Q: The target is a DUF3168 domain-containing protein from Sphingomonadaceae.

Target sequence: MLDPILPVRRKLIAALKGDAPLVAIVGARIYPAKEPDPVTWPFMRLDGASSSPFRADGGAGGEVTGLIHCFVKGGGSILDPEATCATINSHVVRIIEAMDAVALTGDTDLAVHARLSQVIPDPAEADAFHGVVRYEALAL

Starting minibinder: HIKFYGGLSKEERRKDAKELVESLVEYYKERAGKDKAKEFLYQYKSQYENELKNSKSSEEEKENYRIFIEIFDELLEELNR

Modelled complex:
Amino acid sequence: MLDPILPVRRKLIAALKGDAPLVAIVGARIYPAKEPDPVTWPFMRLDGASSSPFRADGGAGGEVTGLIHCFVKGGGSILDPEATCATINSHVVRIIEAMDAVALTGDTDLAVHARLSQVIPDPAEADAFHGVVRYEALAL
Amino acid sequence: HIKFYGGLSKEERRKDAKELVESLVEYYKERAGKDKAKEFLYQYKSQYENELKNSKSSEEEKENYRIFIEIFDELLEELNR
Repeated sequence: MLDPILPVRRKLIAALKGDAPLVAIVGARIYPAKEPDPVTWPFMRLDGASSSPFRADGGAGGEVTGLIHCFVKGGGSILDPEATCATINSHVVRIIEAMDAVALTGDTDLAVHARLSQVIPDPAEADAFHGVVRYEALAL
Repeated sequence: HIKFYGGLSKEERRKDAKELVESLVEYYKERAGKDKAKEFLYQYKSQYENELKNSKSSEEEKENYRIFIEIFDELLEELNR
């Protein structure tokens, strides 16, 4: 596999959308790329992916690193958007860390690790927070 | 809150943090323009400087905040050129 970004993205989206606790927060609003304009909050997207091919014993492989974003605004039933982002990040980490030896394509398996998580104020929206999880996916 | 996963060296944490912040800067530049990306970095630097004063933060947590502050300064310098 020379460029696993698209297969990895598809598997990440499927895993996220398949998680009932996560879906209870964001619904189906988990976008593989740019979110719609206008967007309904809360929502998630994948972005910033890059890949590094490598050769290993037993065949070619790939490393994909990228970000999984969430965006949460206060209002309605959401009293603490910062805490909600932290909860979403915790679900994301649980979901991707459970993706060990998951079939990716053909003879290629996927393992995903969280590298870093963070919650920041969203500079573009009042009372809004931006959660991010940086992951490393190994396609072997 | 900042959380690094795995037993990473300071150098590894800095690399991961820099790549994350660079991606966020590009995201906000595209979403809201260069001036908003700079506002993001200034606001975050101030927030993390305040966290350094938090007596309940561990030395490892404080080291992580310092890593991010240095990265914020590096990227602000680049954006101000």

A: All structures and changes in binding discussed here are computed, and none has been checked by measurement.

Q: The first variant is K3Q/R31Q. The binder's K3, on its strand, makes a backbone hydrogen bond with target S117, and R31, in helix 1, forms a salt bridge with target D122. What happens?

A: Predicted affinity decreases, so the starting design stays. Q3 keeps the backbone bond, but Q31 only grazes target K34, and binder Y28 stops packing against target H130. Losing the charge at 31 may contribute, though the two changes cannot be separated.

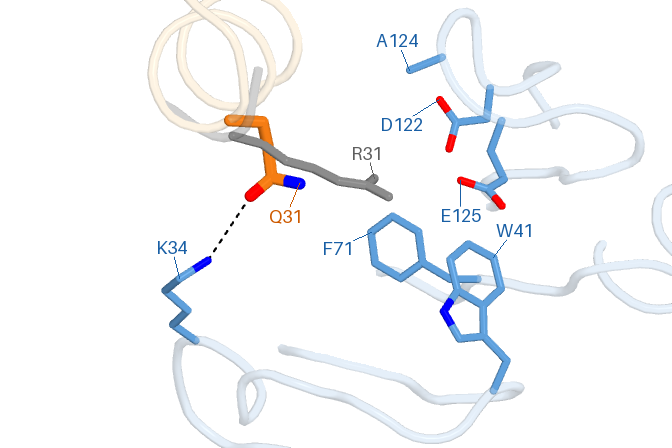
R31Q near target K34 and D122, with the old side chain gray, the new one orange and target residues blue. The close-ups each come from a single predicted structure, whose polar contacts are dashed; the description keeps to bonds found in a majority of the models.

Q: What about D16N/Y27F, both in helix 1? D16 forms salt bridges with target R115 and R134, while Y27 rests on target R45, F71 and H130.

A: The pair is expected to enhance affinity and becomes the best design so far. N16 still packs against R115 and now hydrogen-bonds to R134, and F27 keeps F71 and H130. Neither the acid nor the hydroxyl seems necessary, but this comparison cannot say which change helps.

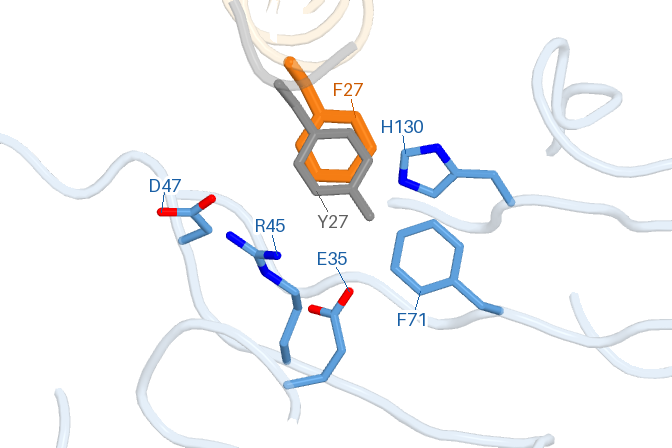
Y27F with target R45, F71 and H130.

Q: On that design, how does Y5Q/Y28K fare? Y5, on the strand, lies across target V93 and A114 through S117, hydrogen-bonding to S117 and the R115 backbone. Y28, in helix 1, touches target I120 and P123 and hydrogen-bonds to H130.

A: Predicted binding is far weaker. Q5 contacts only R115, K28 hardly reaches H130, and binder L8 loses its contact with R115. The flexible polar side chains probably cannot cover the surface that the rings did.

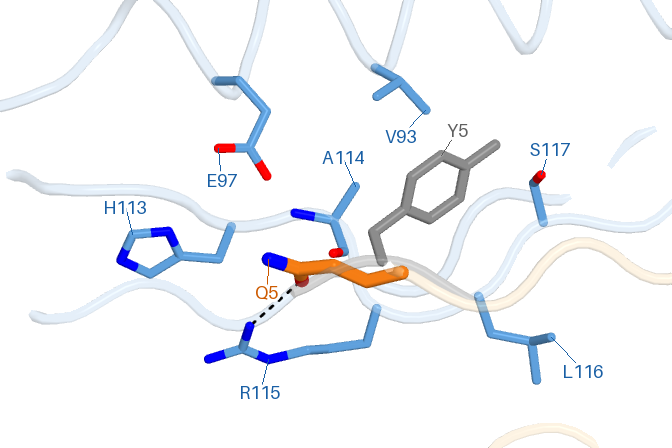
Y5Q with target V93, A114, R115, L116 and S117.

Q: Y44, in helix 2, sits against target I120 and P121. What does Y44F do?

A: Predicted affinity is about the same, and Y44 is retained. Phenylalanine touches the same residues, suggesting that the hydroxyl adds little to the ring's packing.

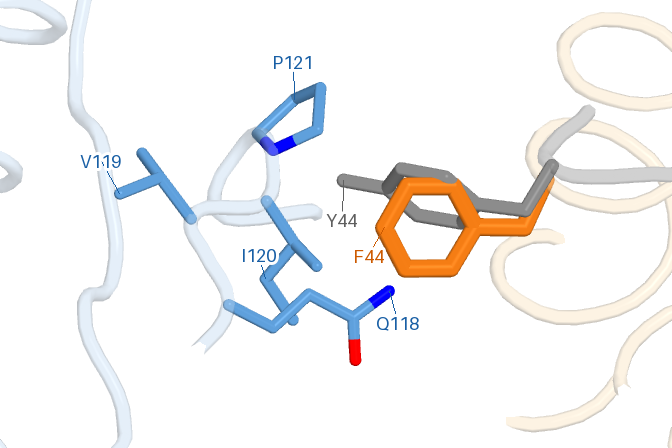
Y44F with target I120 and P121.

Q: And Y5E/F27K? Y5 covers target V93 and the strand around R115, and F27 leans on target F71 and H130.

A: This variant ranks far worse. No reliable bound arrangement emerges, so its contacts cannot be described. Charged groups are plausibly poor substitutes for rings at these sites, though either change could be responsible.

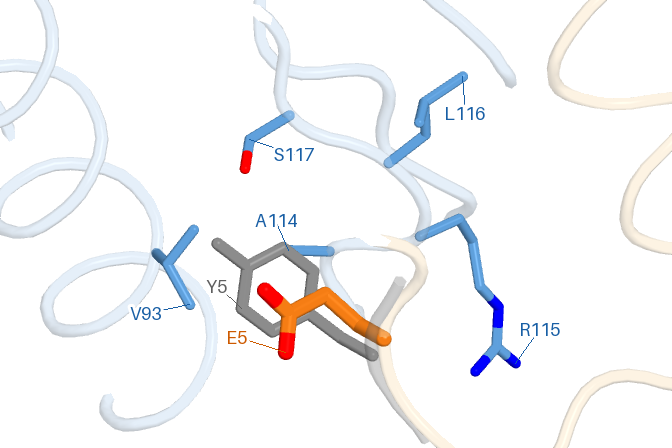
Y5E with target V93, A114, R115, L116 and S117.

Q: F4, on the binder's strand, packs against target L116. What is the effect of F4E?

A: The predicted effect is strongly negative. E4 only brushes R115 and L116, while binder L8 loses R115 and binder F68 loses L116. New contacts, binder F27 with target H69 and a salt bridge from binder E30 to target R45, do not compensate. A carboxylate probably disrupts the hydrophobic cluster around L116.

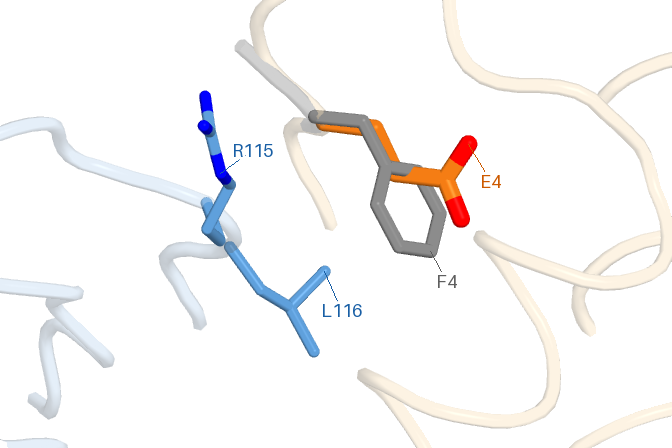
F4E with target R115 and L116.

Q: Next is K3E/F27W. K3 pairs with the backbone of target S117, and F27 touches target F71 and H130.

A: These changes are expected to reduce affinity. E3 keeps the backbone bond, W27 adds target P123, and binder I2 gains target Q118, but binder Y28 loses both its packing and its hydrogen bond with H130. The larger ring may crowd its neighbour, although the charge reversal could also matter.

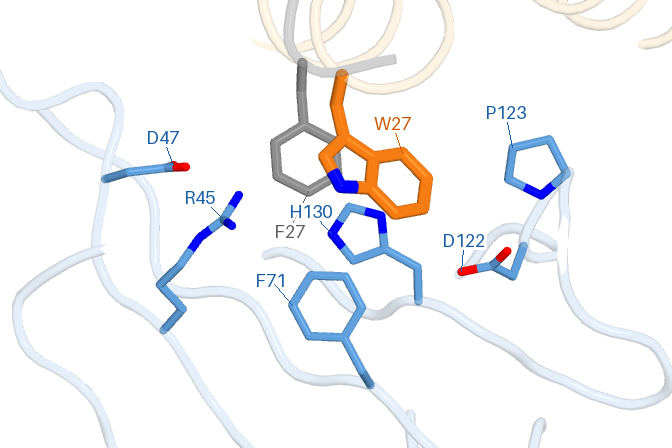
F27W with target F71, P123 and H130.

Q: N16 packs against target R115 and hydrogen-bonds to R134. What if N16D restores the original residue?

A: Predicted affinity falls, so N16 stays. Aspartate regains salt bridges with both arginines, and binder K15 no longer sits near the like-charged R134. Those contacts look favorable and do not explain the result. Still, this single change shows that the predictions prefer the neutral amide here.

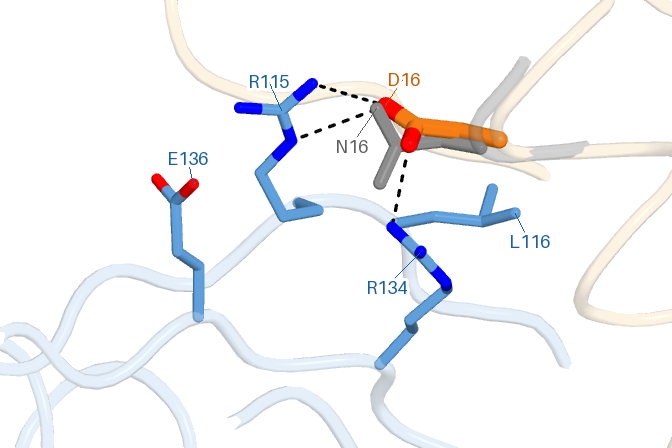
N16D with target R115 and R134.

Q: How about K3V/R31K? K3 has its backbone bond to target S117, and in the best design so far R31 only skims target F71.

A: Predicted binding is essentially unchanged, and neither change is kept. V3 preserves the backbone bond, which needs no particular side chain. K31 forms a salt bridge with target D122, without a net benefit for the pair.

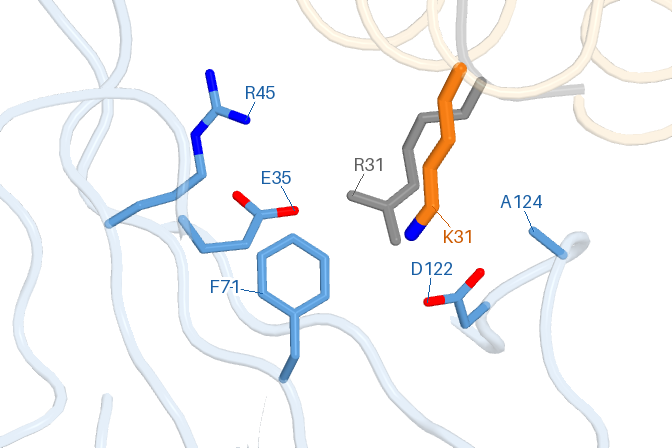
R31K with target F71 and D122.

Q: Then R31Q/F68V? R31 makes that light contact with target F71, while F68, in helix 3, packs against target L116 and Q118.

A: It ranks worse. V68 has no lasting contact with the target, and Q31 barely reaches target K34 and R45. Binder I2 picks up L116, but binder Y28 stops packing on target H130, as in the earlier variant with R31Q. Valine is probably too short, though Q31 may share the cost.

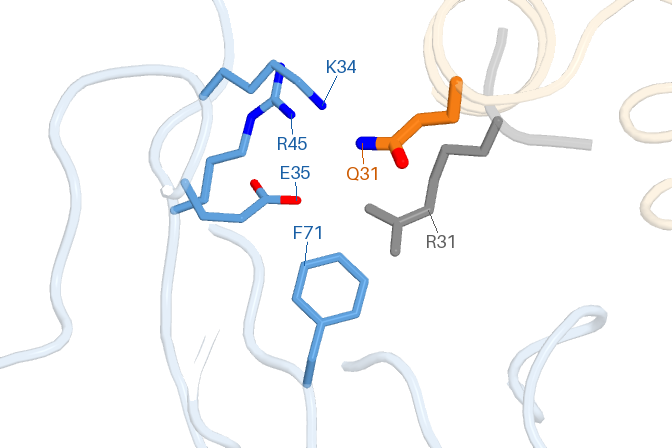
R31Q with target K34, R45 and F71.

Q: F4 touches target L116, and F40, in helix 2, touches target I120. What comes of F4L/F40Y?

A: Predicted affinity drops sharply, although both new residues keep those partners. Binder L20 loses target R134, and binder Y48 loses its hydrogen bond to target Q118. Binder I2 gains Q118, and binder K36 gains target P123. The altered shapes may shift how the binder sits, but the contacts do not readily explain so large a loss.

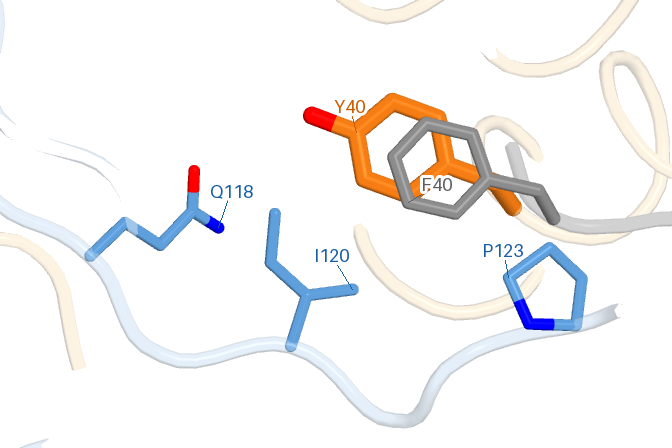
F40Y with target Q118, I120 and P123.

Q: And F40L/Y44F? Both original rings rest on target I120, and Y44 also reaches P121.

A: The predicted effect is neutral, so the pair is not adopted. L40 touches target P123 instead, while F44 stays on I120. This patch seems to accept different nonpolar side chains.

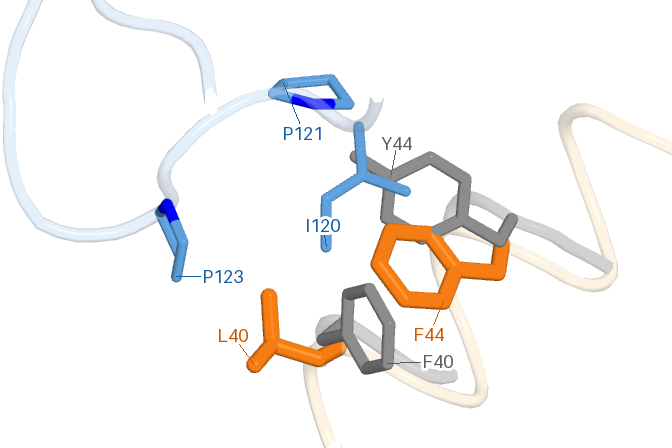
F40L and Y44F with target I120, P121 and P123.

Q: L8, in the loop after the binder's strand, lies against target R115. What does L8V give?

A: Weaker predicted binding. V8 makes no consistent target contact, and the loss stands despite binder L24 gaining target L67 and binder F27 gaining target H69. Leucine's extra length probably lets it reach the nonpolar stem of the arginine.

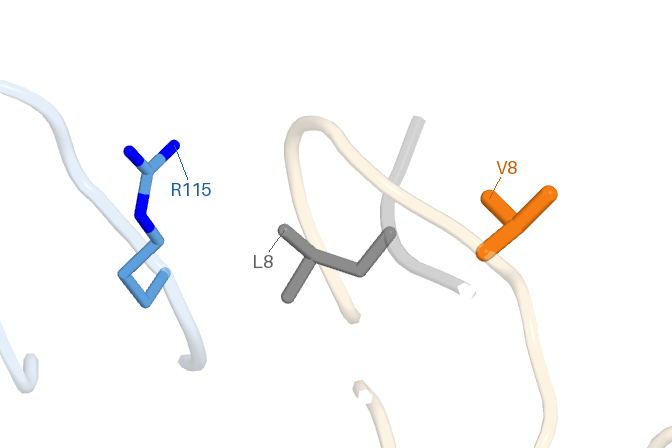
L8V with target R115.

Q: What about I2N/L8G? I2, just before the strand, lightly touches target L116, S117 and Q118, and L8 packs against R115.

A: The predicted effect is negative. N2 settles against Q118, binder L24 gains target V132 and binder F27 gains target H69, but G8 has no stable contact. That fits a need for reach at position 8, although I2N is not assessed alone.

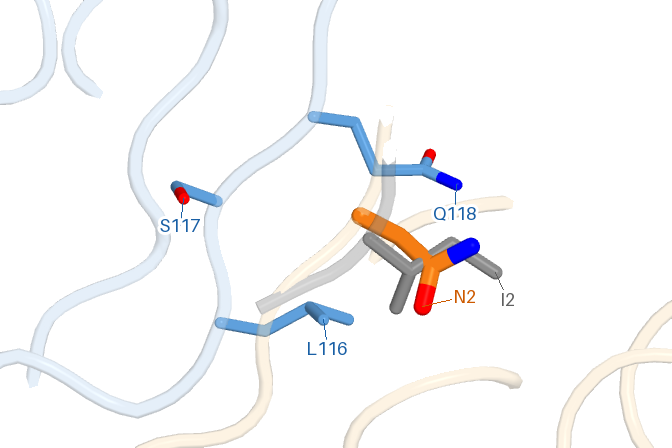
I2N with target L116, S117 and Q118.

Q: L20, in helix 1, packs against target L116, V132 and R134. How does L20M compare?

A: Predicted affinity increases, making this the best design so far. M20 keeps those partners and adds target L67 and Q118. Binder L24 also meets L67, although binder E19 comes near the like-charged target E136. The longer, unbranched methionine probably fits this largely hydrophobic sheet surface more fully.

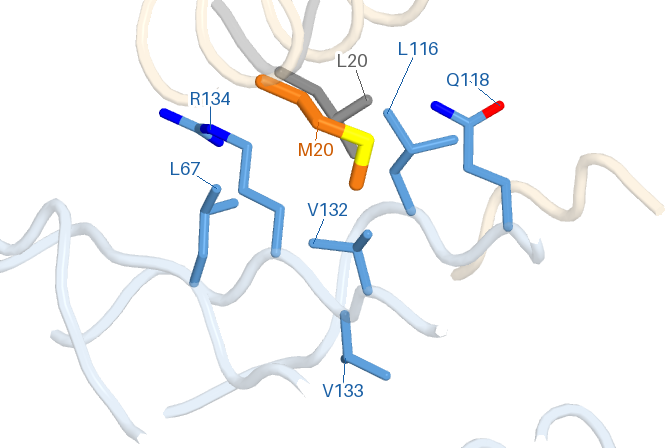
L20M with target L67, L116, Q118, V132 and R134.

Q: With M20 in place, what about K15Y/N54D? K15, in helix 1, forms a salt bridge with target E136 but lies near the positive R134. N54, in helix 2, has no persistent target contact.

A: It ranks about the same and is not kept. Y15 only grazes R134 and E136, and D54 stays clear of the target. Binder E19 loses both its salt bridge with R134 and its closeness to E136. Attractions and repulsions vanish together and may roughly cancel.

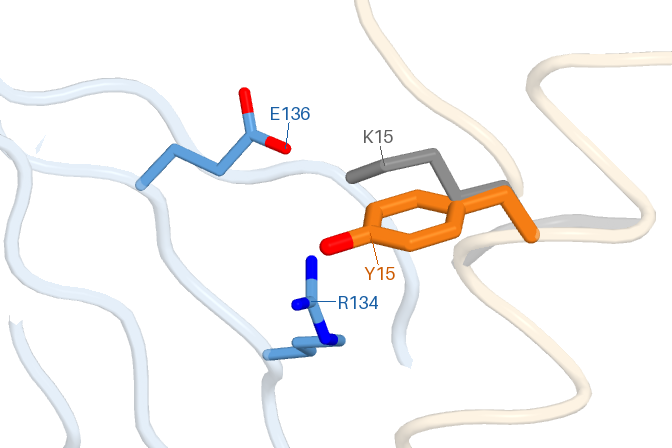
K15Y with target R134 and E136.

Q: Which design is best overall?

A: The one carrying D16N/L20M/Y27F. It ranks far better than the start, and its interface is predicted with confidence.

Final sequence: HIKFYGGLSKEERRKNAKEMVESLVEFYKERAGKDKAKEFLYQYKSQYENELKNSKSSEEEKENYRIFIEIFDELLEELNR

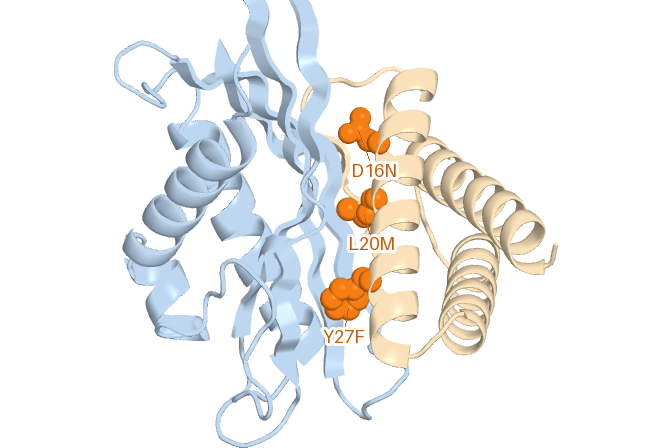
The final complex, with the target pale blue, the binder pale orange and the side chains that differ from the start as orange spheres.

Q: What does this target want from a binder?

A: The predictions favor a short strand paired with the target's backbone at R115 and S117, surrounded by hydrophobic packing. Binder F4 and F68 cover target L116, Y5 spreads toward target V93, and L8 reaches target R115. The evidence is most direct for F4 and L8, since Y5 and F68 change only alongside other residues.

In helix 1, they favor methionine over leucine at 20 and asparagine over aspartate at 16, even beside the target's arginines. Rings at 27 and 28 cover target F71 and H130, with no clear separate evidence for phenylalanine over tyrosine at 27. Near target I120, binder positions 40 and 44 tolerate leucine and phenylalanine together.

The predictions argue against replacing the interface rings with polar or charged side chains, or shortening position 8. Variants containing F27W, R31Q or F4L/F40Y also rank worse, though no single change can be blamed. An added salt bridge is not enough by itself to expect stronger binding.